# Designing a minibinder against alfalfa isoflavone reductase

The target is isoflavone reductase from Medicago sativa.

Target sequence: MATENKILILGPTGAIGRHIVWASIKAGNPTYALVRKTPGNVNKPKLITAANPETKEELIDNYQSLGVILLEGDINDHETLVKAIKQVDIVICAAGRLLIEDQVKIIKAIKEAGNVKKFFPSEFGLDVDRHEAVEPVRQVFEEKASIRRVIEAEGVPYTYLCCHAFTGYFLRNLAQLDTTDPPRDKVVILGDGNVKGAYVTEADVGTFTIRAANDPNTLNKAVHIRLPENYLTQNEVIALWEKKIGKTLEKTYVSEEQVLKDIQESSFPHNYLLALYHSQQIKGDAVYEIDPAKDIEASEAYPDVTYTTADEYLNQFV

Starting binder sequence: EMSVEEFVELLKKTIKEEFGDEDDEDDVEEFIEELKEMAKKQGSPNAKDVPMFINAFRFKYFPNA

The two are predicted to dock like this:
Amino acid sequence: MATENKILILGPTGAIGRHIVWASIKAGNPTYALVRKTPGNVNKPKLITAANPETKEELIDNYQSLGVILLEGDINDHETLVKAIKQVDIVICAAGRLLIEDQVKIIKAIKEAGNVKKFFPSEFGLDVDRHEAVEPVRQVFEEKASIRRVIEAEGVPYTYLCCHAFTGYFLRNLAQLDTTDPPRDKVVILGDGNVKGAYVTEADVGTFTIRAANDPNTLNKAVHIRLPENYLTQNEVIALWEKKIGKTLEKTYVSEEQVLKDIQESSFPHNYLLALYHSQQIKGDAVYEIDPAKDIEASEAYPDVTYTTADEYLNQFV
Amino acid sequence: EMSVEEFVELLKKTIKEEFGDEDDEDDVEEFIEELKEMAKKQGSPNAKDVPMFINAFRFKYFPNA
Repeated sequence: MATENKILILGPTGAIGRHIVWASIKAGNPTYALVRKTPGNVNKPKLITAANPETKEELIDNYQSLGVILLEGDINDHETLVKAIKQVDIVICAAGRLLIEDQVKIIKAIKEAGNVKKFFPSEFGLDVDRHEAVEPVRQVFEEKASIRRVIEAEGVPYTYLCCHAFTGYFLRNLAQLDTTDPPRDKVVILGDGNVKGAYVTEADVGTFTIRAANDPNTLNKAVHIRLPENYLTQNEVIALWEKKIGKTLEKTYVSEEQVLKDIQESSFPHNYLLALYHSQQIKGDAVYEIDPAKDIEASEAYPDVTYTTADEYLNQFV
Repeated sequence: EMSVEEFVELLKKTIKEEFGDEDDEDDVEEFIEELKEMAKKQGSPNAKDVPMFINAFRFKYFPNA
């Protein structure tokens, strides 16, 4: 079977990268992970051996036990990056925002290596070619869009993965600025609460990313993860939560005009978070028609994938 | 009512509890530098602001804003 692509994950221990690594292993792909060189070695056996299973060292040890091939390298060390890339068929960058500015280095290494069938740049958010976001976040999305243009200009084969709203970022706190867990008394709703958002767990992002990686039809296309049971308005999400806690929340709706004023009159981090939620809840950055020539709807392409619903996700907070 | 240093330590502790070991110390250091710049302009944050900074850290330093 011609589907055993060798997959290299950049940022393999991050919030999304870890789920991509697991999905690659589960799918049976030969899985490679780029790990940074650390001066003085990372041998710290005392605390880590007794500690949290989520430690970076424990996660990397588990990767090795599952057959993941660890490649030492650094995005800033061109020779090591090219050597790693030459060993694989598909490169998936799941590194944080700082590495977005360095993605040109990755693109150059891929072009020099010459063997990559498909590159996934560090996106995993909204479709950066379709947003109506305002500052201070607009420039972040424009920078990601500029990386797309470099990939295209260099002729690097690609897939752009548009996952929209990770549950841990948009659903866990019901889009409230000042809590990390769902509110139990009051909730603020931007706009009228009737704009659809697309929610997906980080684990399901991993699954859909690897399905897209192994699918030749995704070559030079954007893949959109908008799962039917998780394509929900803020009012619908809040109603799911109210049902679980047996209580109606006090709701405050804020007009777009007031949201924009609040963005202009505040500073980081308040203005940044408001601008993100404005994009999602008012401008509807998950609400658009796809073009079949350039786009793939993941729920239609991979209907066999079972995914965690927003209702199921919220159960853990009751 | 806490110093910037005290807030930084509280934030680092909370990030560790929420995300486990952070795999990119450079991201945390850049976030801290932005905190210090913010404190110069509008004063030191206080403990009640921690959730908002955690939310902002998630969005700013993950690939999926």

All structures and effects described here come from computational prediction rather than measurement.

## Helix 3 and the C-terminal tip

The first variant puts alanine in place of the binder's Met52, in helix 3, and is predicted to be neutral. Methionine lies against the target's Pro269 and His270, and alanine still reaches both, while the neighbouring binder residue Phe53 picks up the target's Phe268. The long side chain therefore seems dispensable, but with nothing gained overall, the starting sequence remains the best design so far.

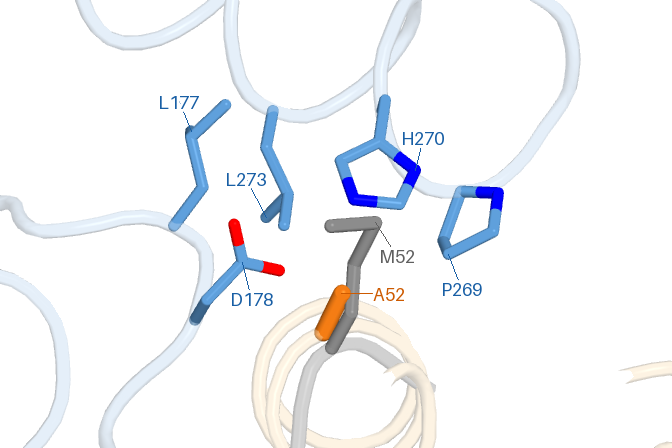
Alanine (orange) in place of the binder's Met52 (gray), with target residues in blue, including Pro269 and His270. Throughout, dashed lines are the polar contacts of just the one model drawn; some don't hold up in repeat predictions, and the text doesn't count them.

With leucine in place of Ala65, the binder's C-terminal residue, predicted affinity is essentially unchanged. Alanine touches the target's Phe141. Leucine keeps that contact, reaches Leu276 and makes a backbone hydrogen bond to Lys144. A larger hydrophobic group looks well suited to these neighbours, yet the extra contacts bring no clear advantage, and the edit is not kept.

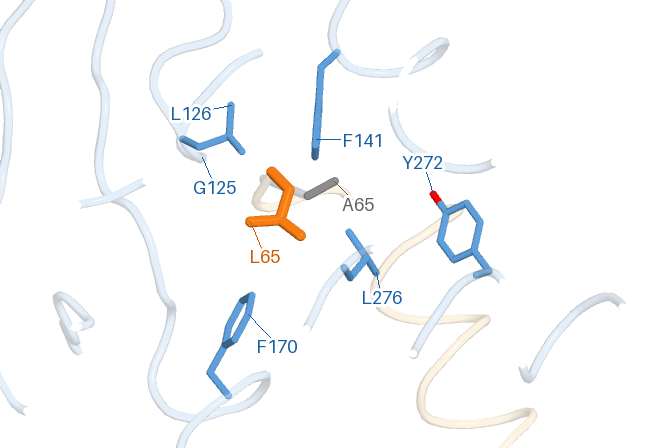
Leucine in place of the binder's Ala65, near the target's Phe141 and Leu276.

Tyrosine in place of Ala65 is also predicted to be neutral. The ring spreads beyond the target's Phe141 to Gly125, Val140, Lys144 and Leu276. There is evidently room at the tip, but filling it is not enough to improve this design, so alanine stays.

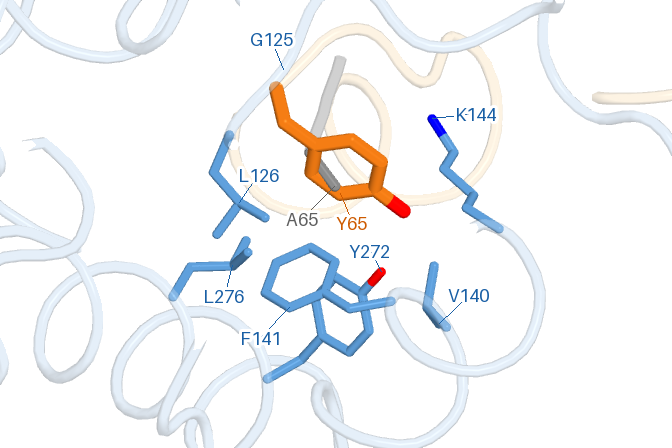
Tyrosine in place of the binder's Ala65, among the target's Gly125, Val140, Phe141, Lys144 and Leu276.

## Along helix 3

Arginine in place of the binder's Lys60 leaves predicted affinity about where it was. Lysine rests against the target's Phe268 and Tyr272, whereas arginine retains only Phe268. Both offer a long, positively charged side chain, and the Tyr272 contact appears to matter little. Lysine is retained.

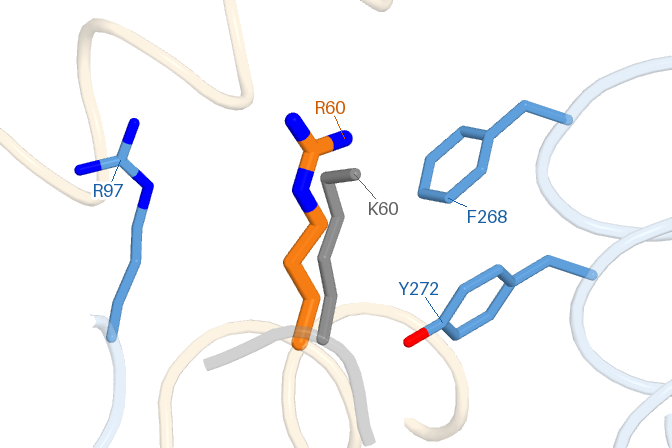
Arginine in place of the binder's Lys60, with the target's Arg97, Phe268 and Tyr272.

The next variant combines leucine in place of Phe53 with asparagine in place of Tyr61, and the pair is predicted to be harmless. Leucine meets the target's Pro269 just as phenylalanine does, suggesting that this contact needs no aromatic ring. Tyr61 only grazes the target's Gly96 and Arg97, while asparagine settles against Arg97.

Nearby, the binder's Phe62 gains the target's Ile16 and Gly96, and its Arg58 gains a backbone hydrogen bond to Tyr169, but its Lys60 leaves Phe268 and Tyr272. These shifts may offset one another, and neither edit is carried forward.

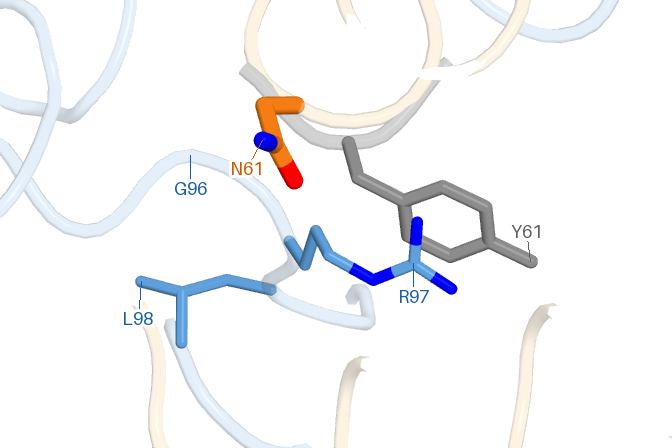
Asparagine in place of the binder's Tyr61, beside the target's Gly96, Arg97 and Leu98.

Glutamate in place of Ala56, together with isoleucine in place of Tyr61, is predicted to be strongly deleterious. The binder can no longer be placed reliably on the target, so there are no new contacts to interpret. In the best design so far, Ala56 tucks against the target's Phe268, Pro269 and Leu273, where a larger, charged group would probably be crowded and poorly hydrated. That makes glutamate the likelier cause, although isoleucine cannot be cleared. Both are discarded.

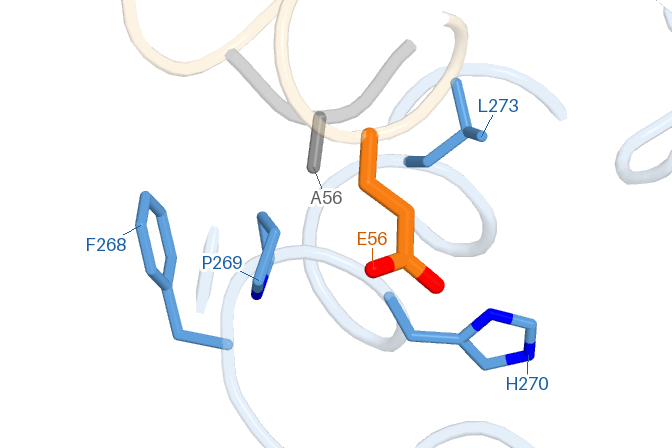
Glutamate in place of the binder's Ala56, with the target's Phe268, Pro269, His270 and Leu273.

When the binder takes asparagine in place of Ile54, phenylalanine in place of Asn55 and tyrosine in place of Phe59, predicted affinity decreases sharply. Again no trustworthy bound arrangement emerges, so any explanation rests on the original residues.

Ile54 leans on the target's Thr180. Asn55 touches Leu273 and hydrogen-bonds to the backbone of Leu177 and Thr179, which a phenylalanine side chain cannot do. Phe59 sits among the target's Tyr169, Phe170, Leu273, Leu276 and Tyr277, a largely hydrophobic pocket where an added hydroxyl could be costly to bury. Any of these edits might be responsible, and none is kept.

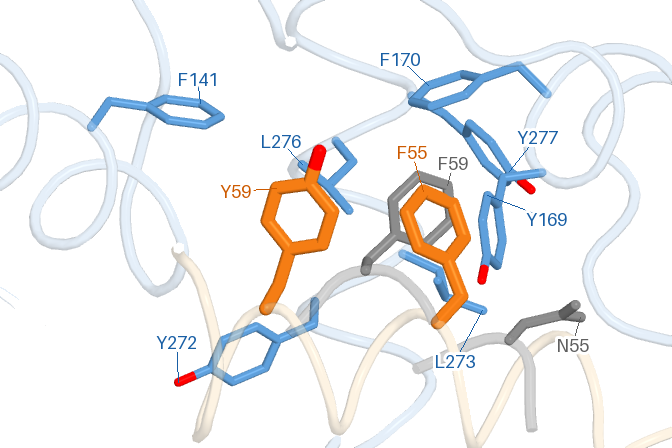
Phenylalanine in place of the binder's Asn55 and tyrosine in place of its Phe59, with the target's Tyr169, Phe170, Leu273, Leu276 and Tyr277.

Asparagine in place of Pro51, in helix 3, and glutamate in place of Pro63, in the tail, are together predicted to be neutral. Asparagine preserves proline's contacts with the target's Asp178 and Thr179, adds Thr180 and hydrogen-bonds to the Asp178 backbone. At position 63, the bond to the target's Lys144 uses the binder's backbone and survives the swap.

The binder's Lys48 also forms a salt bridge with Asp178, but its Gln42 loses a hydrogen bond to Ser267, and its Met52 trades Pro269 for Leu177. Neither proline seems essential, though with no net gain both stay.

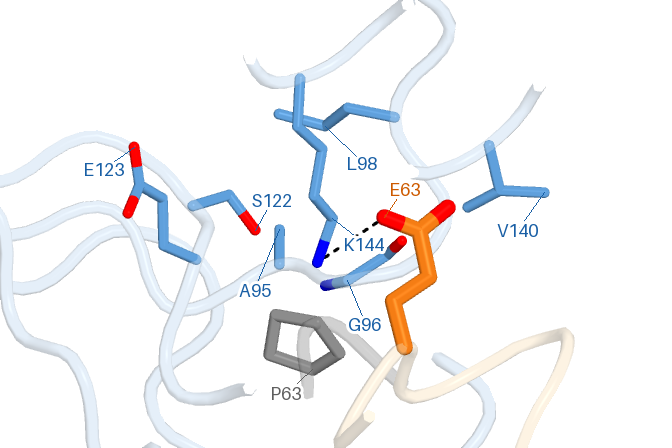
Glutamate in place of the binder's Pro63, near the target's Glu123, Val140 and Lys144.

## Helix 1 and the tail

Alanine in place of Val8, in the binder's first helix, is predicted to be beneficial. Neither residue makes a lasting contact with the target. Elsewhere, the binder's Phe19 comes to rest on the target's Arg172 and Thr180, and its Asp21 gains a backbone hydrogen bond to Arg18. Alanine favors helices and is smaller than valine, so it may subtly alter how the binder's helices sit, but the contacts do not establish a cause. This variant becomes the best design so far.

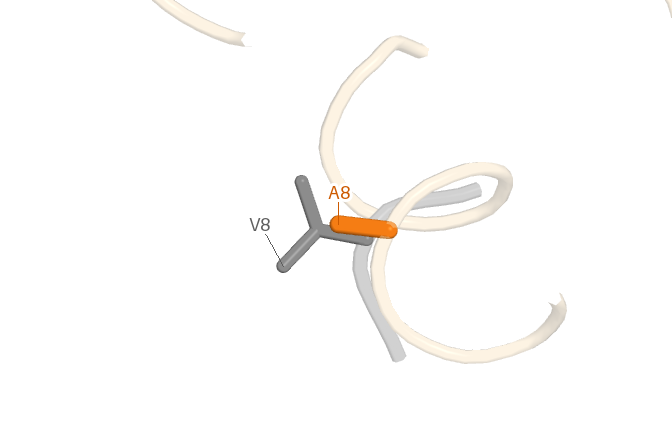
Alanine in place of the binder's Val8, with no target residue close enough to be drawn.

On that background, glycine in place of the binder's Asn64 increases predicted affinity. In the Ala8 design, asparagine lies along the target's Glu123, Phe124 and Gly125, hydrogen-bonding to the Glu123 backbone and to Lys144. Glycine gives up the packing and bonds to the same partners through its own backbone. Its small size and flexibility may let the tail fit more comfortably.

The contacts that appeared with Ala8 disappear, while the binder's Glu18 recovers a salt bridge with the target's Arg172 and its Asp21 engages Lys56. Gly64 is carried forward alongside Ala8.

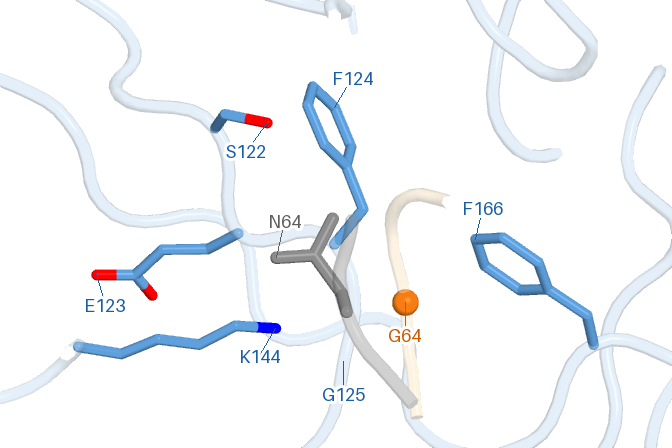
Glycine in place of the binder's Asn64, beside the target's Glu123, Phe124, Gly125 and Lys144.

Tyrosine in place of Phe53, glutamine in place of Arg58 and leucine in place of Ala65 are predicted to be helpful as a set. Tyrosine maintains the contact with the target's Pro269. Glutamine, like arginine, touches Tyr169 and hydrogen-bonds to the Gly168 backbone, but it removes a positive charge from beside the target's Arg172, plausibly easing repulsion.

Ala65 only brushes its surroundings in this background, whereas leucine sits against Phe141 and Leu276 and makes a backbone hydrogen bond to Lys144. The binder's Met38 also reaches Phe268. Leucine alone was neutral in the starting design, and no edit is isolated here, so the credit belongs to the group. All three join the best design so far.

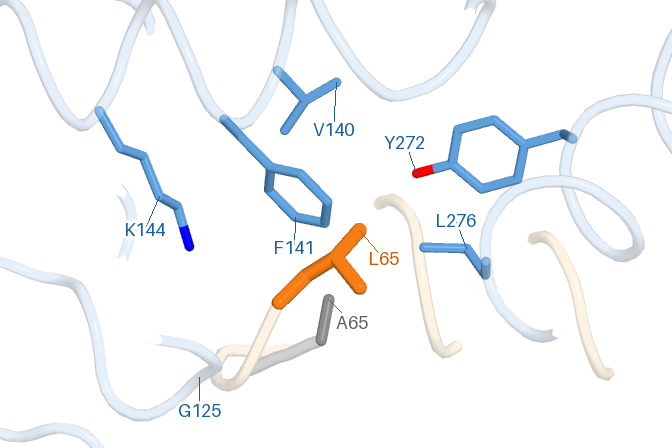
Leucine in place of the binder's Ala65, with the target's Phe141, Lys144 and Leu276.

## The loops and adjoining helices

Predicted affinity increases with methionine in place of Glu22, in the loop after helix 1, and methionine in place of Glu34, in helix 2. Glu22 touches the target's Ala15 and forms a salt bridge with Arg18; methionine lies against both without the charge pairing. Glu34 has no consistent partner, but Met34 joins the binder's Phe31 and Met38 around the target's Phe268.

Flexible nonpolar side chains suit an aromatic ring, so better coverage of Phe268 is a reasonable explanation, though the edits are not tested separately. Both are kept.

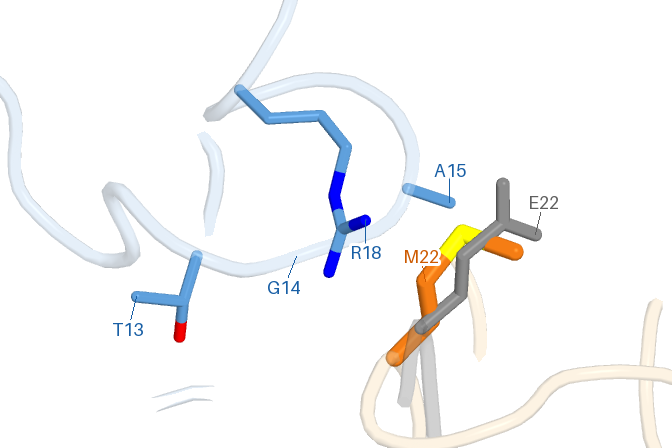
Methionine in place of the binder's Glu22, near the target's Ala15 and Arg18.

Back in the tail, valine in place of Gly64 is predicted to be very harmful. The backbone-to-backbone hydrogen bond with the target's Glu123 is lost, and valine lies against Phe166 and Tyr169 instead. The contacts of the binder's Asp21 and Asp23 with the target's Lys56 are also rearranged or lost.

Glycine does best here, asparagine less well, and valine poorly. That pattern would fit a tight spot, or a backbone conformation that is difficult for a beta-branched residue. Glycine stays.

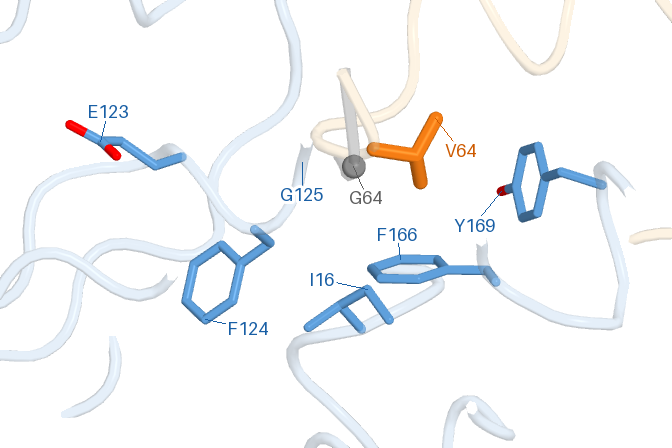
Valine in place of the binder's Gly64, with the target's Glu123, Phe166 and Tyr169.

A variant with serine in place of Asp21, glutamate in place of Asp49 and phenylalanine in place of Tyr61 shows a large decrease in predicted affinity. Asp21 rests on the target's Thr55 and Lys56 and hydrogen-bonds to the Lys56 backbone, despite sitting near the like-charged Glu57. Serine loses that hold and merely skims Arg18 and Pro53.

Neither residue at binder position 49 engages the target consistently. Phe61 touches the target's Arg97 but lacks the backbone-to-backbone bond that Tyr61 makes with it in the best design so far. The lost hydrogen bonds could explain the decline, but their contributions cannot be separated. None of these edits is kept.

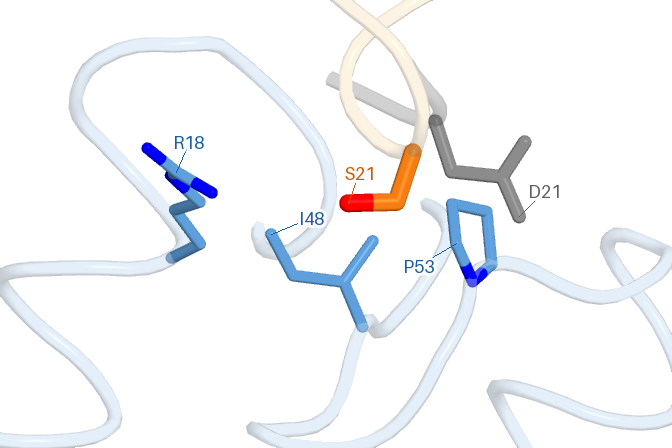
Serine in place of the binder's Asp21, with the old binder overlaid on the new pose and the target's Arg18, Ile48 and Pro53 drawn.

## What the target wants from a binder

The best design overall carries Ala8, Met22, Met34, Tyr53, Gln58, Gly64 and Leu65. It is predicted to bind much better than the starting design, and its interface is modelled with confidence.

Final binder sequence: EMSVEEFAELLKKTIKEEFGDMDDEDDVEEFIEMLKEMAKKQGSPNAKDVPMYINAFQFKYFPGL

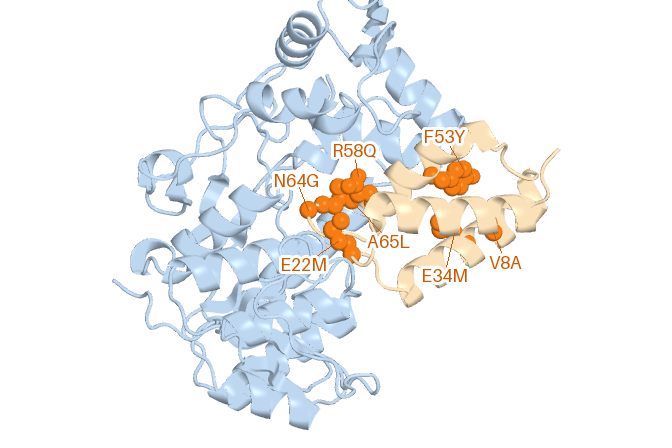
The whole final complex, with the target in pale blue, the binder in pale orange and the side chains that differ from the start as orange spheres.

The predictions favor an interface built around binder helix 3. Phe59 fills the hydrophobic pocket around the target's Tyr169, Phe170 and Leu276, a small Ala56 fits against Phe268 and Leu273, and Asn55 bonds to the backbone of Leu177 and Thr179, with Ile54 alongside. This support comes from contacts and from combined edits, so each residue's individual importance is uncertain. Binder positions 51, 52, 53, 60 and 63 tolerate the alternatives tried.

Around that core, the predictions favor nonpolar side chains from helix 2 on the target's Phe268, and Asp21 against the Lys56 backbone. Methionine at binder position 22, uncharged glutamine at 58 and leucine at 65 each belong to a beneficial combination. The clearest single-position preferences are glycine at 64, where the tail meets the target's Glu123, and alanine at 8, away from the interface.

The predictions argue against valine at binder position 64 and, less directly, against charge or bulk at 56, added polarity at 54 or 59, and giving up the hydrogen bonds at 21, 55 and 61. Extra contacts alone do not guarantee higher predicted affinity.